# Design review of a minibinder against human Epsin-1

The target was the ENTH domain of human Epsin-1.

Target sequence: NIVHNYSEAEIKVREATSNDPWGPSSSLMSEIADLTYNVVAFSEIMSMIWKRLNDHGKNWRHVYKAMTLMEYLIKTGSERVSQQCKENMYAVQTLKDFQYVDRDGKDQGVNVREKAKQLVALLRDEDRLREER

Starting binder sequence: GESLLERMRRSTRELRENPGEITREQAMQAVIELRNGLNRADAAGDPEADEIAEAFKEFSKAAHRFLQQ

The predicted pose of the binder on its target:
Amino acid sequence: NIVHNYSEAEIKVREATSNDPWGPSSSLMSEIADLTYNVVAFSEIMSMIWKRLNDHGKNWRHVYKAMTLMEYLIKTGSERVSQQCKENMYAVQTLKDFQYVDRDGKDQGVNVREKAKQLVALLRDEDRLREER
Amino acid sequence: GESLLERMRRSTRELRENPGEITREQAMQAVIELRNGLNRADAAGDPEADEIAEAFKEFSKAAHRFLQQ
């Protein structure tokens, strides 16, 4: 028996951050954004995102899509999302140096590094704007 | 020398037992180096890659606790 006991919120995050070559639908990301306003679901969502962010090279799409989802949730979900991301900015900053070359010799790590740069910039911009208010 | 797996386990222990001897910059650099080491092991088909990945999960927990403070 290999039944995994994931909540519905966790299942949605796993779907949004899969190894599929296509990205998650905006509908799915919007559903996750709405769930970030529920305290229990918020905790489950963020925990799963951090787990996906700490995945390893062959699962670079997990890492990349975790950042894509974070970016979406920062813009559209609970303010708790951006606050937790800022508290853990070091994790995104380390991904700016993510290295992974697949078996075909293709540098897939560039996708992760570039997304990490964009996400750090977003979080810094939001911090600056909030401080100005 | 020290294998990647051994390095991951030692780094985890240092973060947990001797945090006062480690700067934030050193901890972040360790995250970068150990993850990239795991990525290389994965790309090379290292038979220990799954065990290294599990050790990296434990390392990440220790690094997270340290860098959150």
């Amino acid at each position: 028996n290999i039944v995994h006991n994931y909540s519905e919120a966790e299942i949605k995050v796993r779907e949004a951050t899969s190894n599929d070559p296509w990205g998650p639908s905006s509908s799915l990301m919007s559903e996750i954004a709405d769930l970030t306003y529920n305290v229990v679901a918020f905790s489950e969502i963020m925990s799963m995102i951090w787990k996906r962010l700490n995945d390893h090279g062959k699962n670079w799409r997990h890492v990349y899509k975790a950042m894509t989802l974070m970016e979406y949730l920062i813009k559209t979900g609970s303010e708790r999302v951006s606050q937790q991301c800022k508290e853990n900015m070091y994790a995104v900053q380390t991904l700016k140096d993510f290295q992974y070359v697949d078996r075909d010799g293709k540098d897939q790590g560039v996708n992760v590094r570039e997304k990490a740069k964009q996400l750090v910039a977003l979080l810094r911009d939001e911090d600056r704007l909030r401080e100005e208010r | 020398g020290e294998s990647l797996l051994e390095r991951m386990r030692r780094s985890t222990r240092e973060l947990r037992e001797n945090p006062g001897e480690i700067t934030r910059e050193q901890a972040m650099q360790a995250v970068i180096e150990l993850r990239n080491g795991l990525n290389r092991a994965d790309a090379a088909g290292d038979p220990e890659a799954d065990e290294i990945a599990e050790a990296f999960k434990e390392f990440s927990k220790a690094a997270h606790r340290f860098l959150q403070q």

Every structure described here, and every gain, loss or unchanged result, is a computational estimate rather than a measurement.

## Step 1: G20D + D42E

Applied to the starting design, G20D + D42E lowered predicted affinity. On binder helix 2, D42 had hydrogen-bonded to target H56 and the backbone of target K58, while also resting against K58. The longer glutamate kept the H56 bond and lay against that histidine, but lost both interactions with K58, which may have been the cost. Binder position 20, in a loop, made no lasting target contact before or after. The pair was dropped.

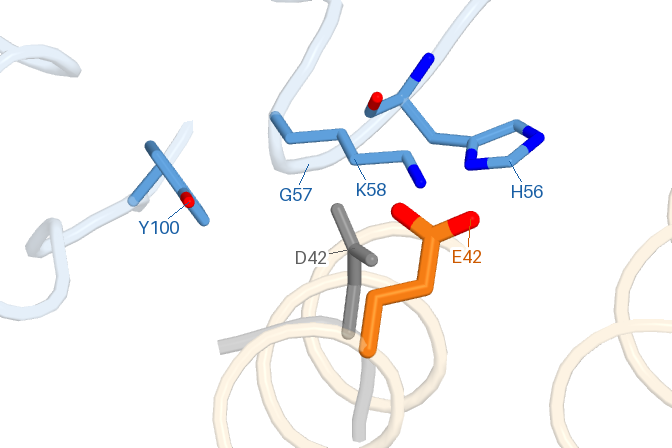
D42E beside target H56, G57, K58 and Y100, with the old side chain in gray, the new one in orange and target residues in blue. Only one of the repeated predictions is pictured each time, with dashes for its possible hydrogen bonds; the text follows the consensus of the predictions, so the two can differ.

## Step 2: A30L + D42E

With A30L + D42E, the binder was slightly more likely to bind than the starting design, by the model. This time E42 touched both target H56 and K58 and kept the H56 hydrogen bond, though it again lacked the bond to the K58 backbone. Binder position 30 stayed off the interface, so any benefit from leucine was probably indirect, perhaps through the seating of helix 2. Both changes were carried forward.

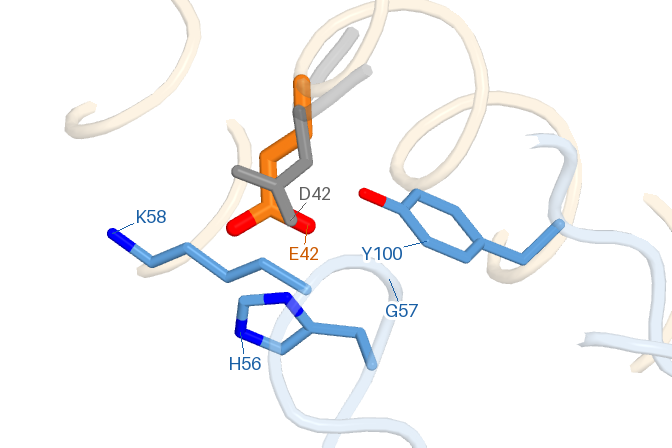
D42E with target H56, G57, K58 and Y100.

## Step 3: L38Q + A43L

L38Q + A43L, both on helix 2, gave lower predicted affinity than the best design so far. Binder L38 had offered target H56 a nonpolar surface, whereas the polar glutamine only grazed it. L43 reached target R103, where alanine had merely brushed target Y100 and V101. Binder E42 also lost its hydrogen bond to H56, suggesting that a looser hold on the histidine outweighed the new contact. Neither change was kept.

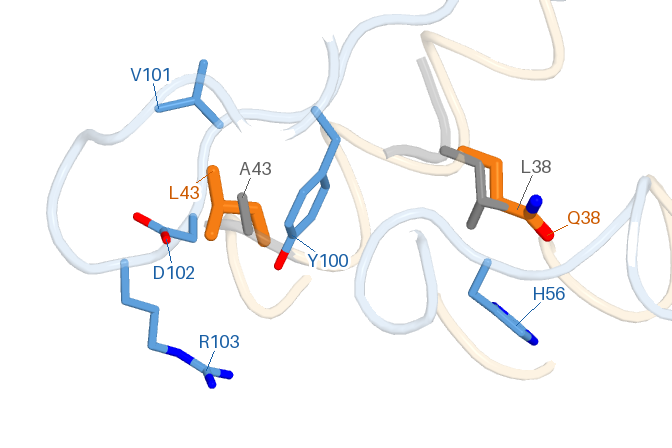
L38Q + A43L near target H56, Y100, V101 and R103.

## Step 4: M28I + V31Y

After M28I + V31Y, predicted affinity fell sharply. From helix 2, the flexible M28 had stretched across target Y90, Q93 and T94, while the shorter, branched isoleucine hardly reached Y90 and T94. Binder Y31 exchanged valine's contact with T94 for a hydrogen bond to target N54, and binder R35 lost its own bond to N54. New polar contacts apparently did not make up for the poorer fit around T94, and the pair was discarded.

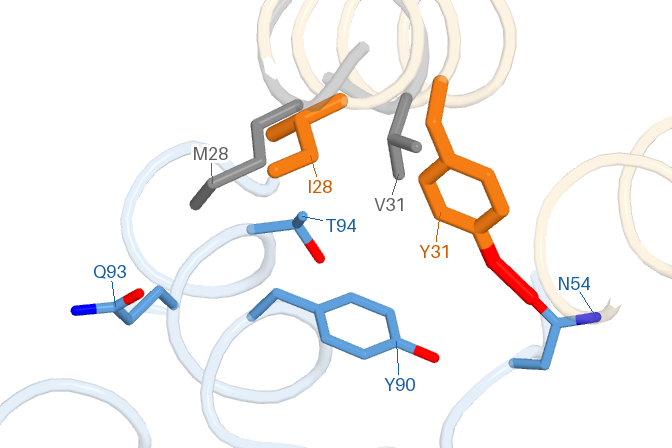
M28I + V31Y with target N54, Y90, Q93 and T94.

## Step 5: E42Q + L67V

E42Q + L67V left the binder far less likely to bind, by the model. Q42 still hydrogen-bonded to target H56 and added bonds to the backbone of target G57 and K58, though it no longer nestled against K58. On binder helix 3, V67 touched target Y90 as leucine had. These contacts did not readily explain so large a drop. Removing a negative charge beside a lysine may have mattered, as may valine's weaker preference for helices. The best design so far stood.

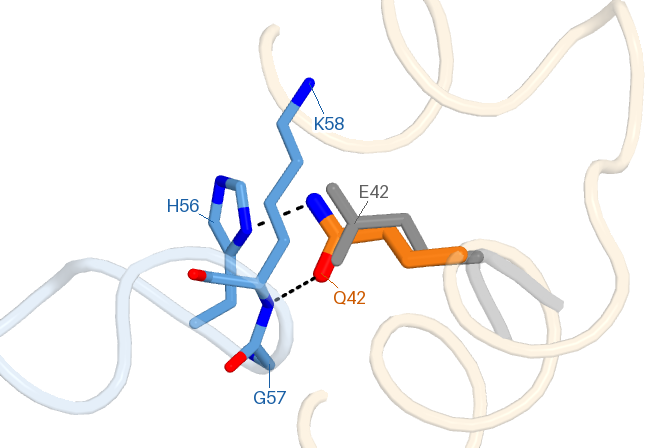
E42Q next to target H56, G57 and K58.

## Step 6: N36Y + L38N

For N36Y + L38N, predicted affinity was much lower, and the binder could not be placed reliably on the target. On helix 2, N36 had hydrogen-bonded to the backbone of target D97 and Q99, and L38 had leaned on target H56. A bulky tyrosine cannot reproduce that amide's geometry, and asparagine lacks leucine's nonpolar surface, so either change could have been responsible. Both were set aside.

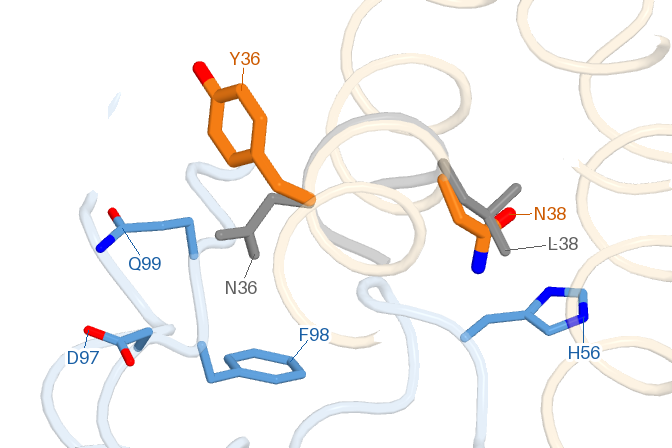
N36Y + L38N with target H56, D97, F98 and Q99.

## Step 7: E42D + H64E

E42D + H64E left predicted affinity about the same. Back as aspartate, binder position 42 retained its contacts with target H56 and K58 and gained hydrogen bonds to the backbone of target G57 and K58. On helix 3, E64 lost the histidine's hydrogen bond to target Y90 and only skimmed that residue. The effects may have cancelled, or both may have been small. The best design so far kept E42 and H64.

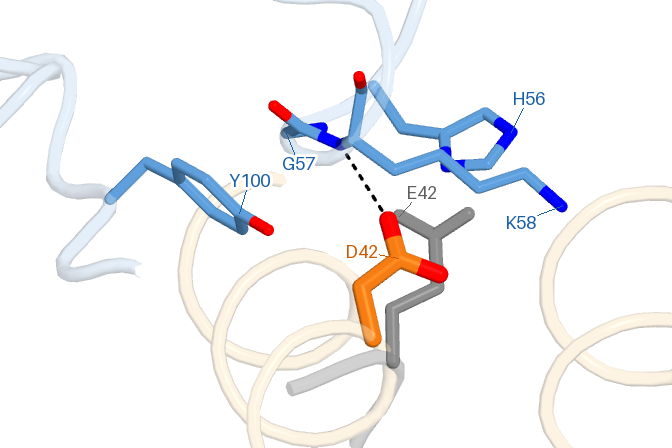
E42D among target H56, G57, K58 and Y100.

## Step 8: S11T + I22T

S11T + I22T nudged predicted affinity slightly higher. Neither binder position, 11 on helix 1 or 22 in a loop, had a persistent target contact with either side chain. The contacts therefore offered no explanation, although a subtle effect on the binder's fold was possible. Both threonines joined the best design so far.

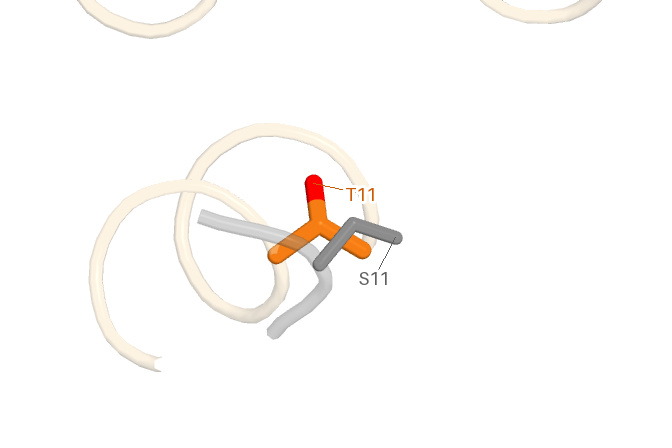
S11T, with no target residue near enough to be drawn.

## Step 9: T11S + H64E

With T11S + H64E, the model judged binding far less likely. The binder adopted a different pose, in which E64 lay against target V40, whereas H64 had hydrogen-bonded to target Y90. Binder position 11 remained out of contact. H64E had been tolerated alongside E42D in step 7, so its effect may depend on the rest of the sequence. Neither change was retained.

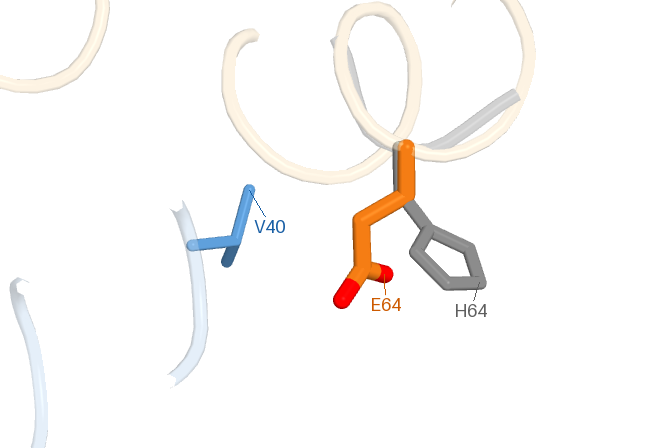
H64E near target V40, with the old binder laid onto the new pose.

## Step 10: G20D + E48L

G20D + E48L raised predicted affinity. Neither loop position 20 nor position 48 on helix 3 engaged the target, but contacts shifted elsewhere. Binder R24 met target Y90, binder L67 reached target A91, and binder Q69 formed a backbone-to-backbone hydrogen bond with target E87. Meanwhile, binder R35 and H64 lost their bonds to target N54 and Y90, respectively, and binder N39 parted from target Y100.

The helices may have settled a little differently. G20D had also been part of the decline in step 1, and neither change could be credited alone. Both were carried forward.

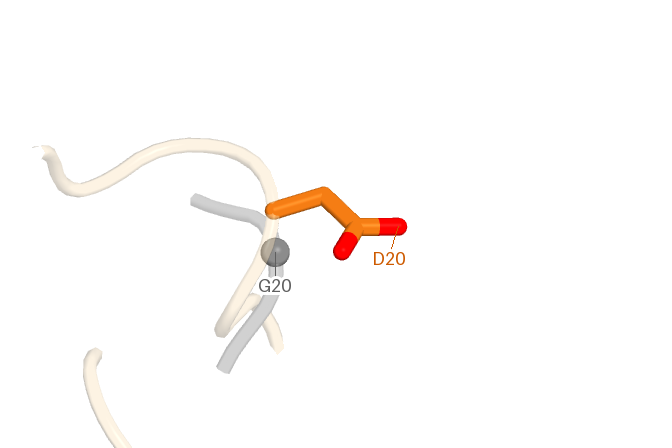
G20D, which has no target residue close enough to show.

## Step 11: V31Y + E42Q

V31Y + E42Q brought a large drop in predicted affinity. Binder Y31 again hydrogen-bonded to target N54, this time staying against target T94, while neighboring binder R35 picked up contacts with target L53, D55 and H56. Q42 kept hydrogen bonds to H56 and the target K58 backbone, but lost its close fit against both and its bond to target G57. Crowding by tyrosine and loss of charge were both plausible causes, and the pair was rejected.

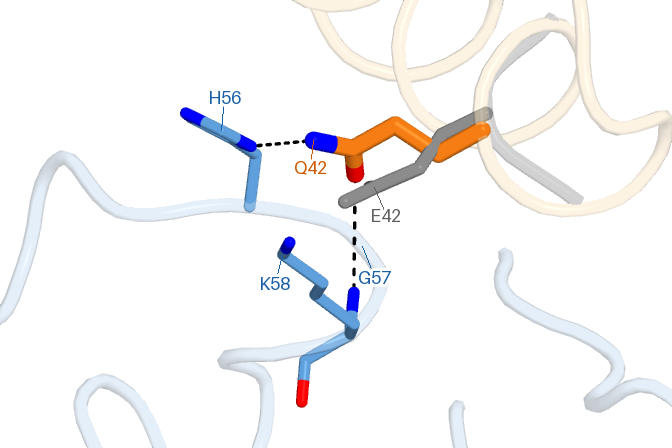
E42Q with target H56, G57 and K58.

## Step 12: N39Q + A53D

The design carrying N39Q + A53D was much less likely to bind, by the model, and yielded no dependable bound arrangement. On helix 2, N39 had bridged the backbones of target G57 and Q99, a spacing that glutamine's extra carbon may not fit. On helix 3, A53 had sat against target H56, where aspartate would add bulk and charge. Neither change went forward.

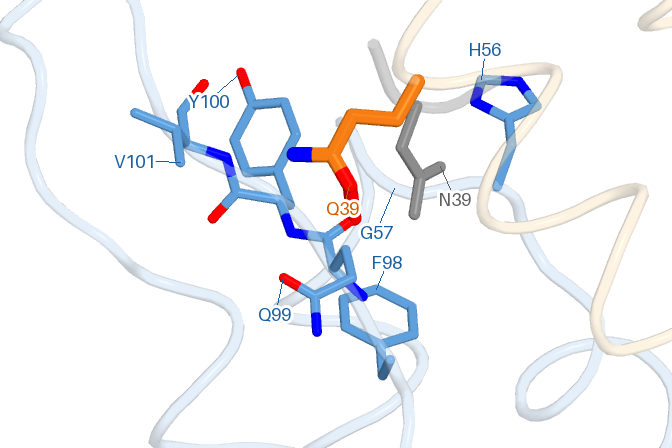
N39Q amid target H56, G57, F98, Q99, Y100 and V101.

## Step 13: R35I + N36Y

R35I + N36Y sent predicted affinity far lower. Binder R35 had hydrogen-bonded to target T94 and lain along target L95 and F98, while binder N36 held the backbone of target D97 and Q99. The binder now docked differently, with I35 against target W50 and N88 and Y36 against target S47. Removing adjacent hydrogen-bonding side chains probably cost helix 2 its anchorage. The changes were dropped.

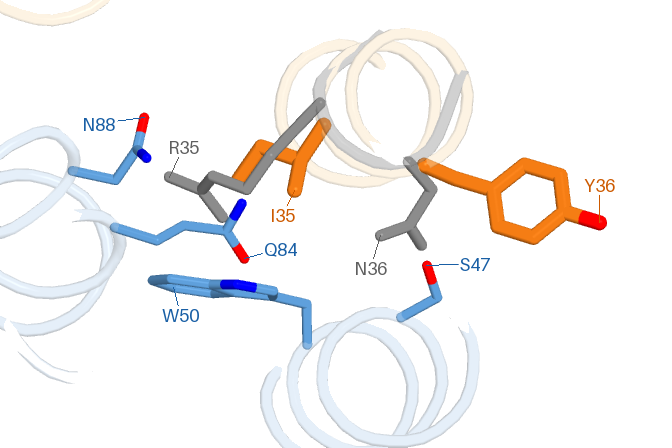
R35I + N36Y with target S47, W50, Q84 and N88, the old binder overlaid on the new pose.

## Step 14: R24I + R35M

R24I + R35M made binding far less likely, by the model, and left the binder's placement uncertain. Isoleucine may have been too short to reach target Y90 as R24 had from helix 2. Methionine preserves much of R35's nonpolar length but cannot donate a hydrogen bond to target T94. The two effects could not be separated, and both arginines stayed.

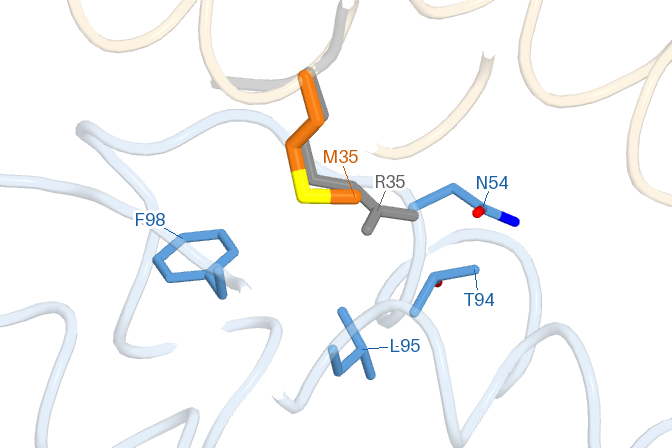
R35M beside target N54, T94, L95 and F98.

## Final design: S11T + G20D + I22T + A30L + D42E + E48L

The overall best design came from step 10, with a confidently modelled interface and far higher predicted affinity than the start. Of its changes, only D42E contacted the target.

Final sequence: GESLLERMRRTTRELRENPDETTREQAMQLVIELRNGLNRAEAAGDPLADEIAEAFKEFSKAAHRFLQQ

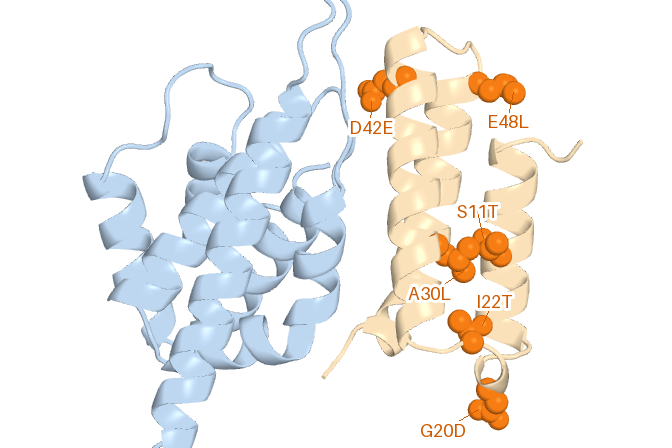
The final complex, with the target in pale blue, the binder in pale orange and side chains that differ from the start as orange spheres.

## What this target wants from a binder

The predictions favored an interface carried by binder helix 2. At its center, R35 combined a long side chain against target L95 and F98 with a hydrogen bond to T94, and the short amides of binder N36 and N39 bonded to the target backbone. On one side, nonpolar binder M28, V31, I32 and L67, joined by R24, covered the patch around target Y90 and T94. On the other, binder L38 and small A53 met target H56, with an acidic residue at binder position 42 beside target H56 and K58.

The predictions disfavored pairs that replaced binder R35, N36 or N39, made L38 polar, neutralized position 42 or put tyrosine at 31, although none of these was tested alone. Extra hydrogen bonds did not ensure a gain. The model instead favored preserving this core while varying positions away from the interface.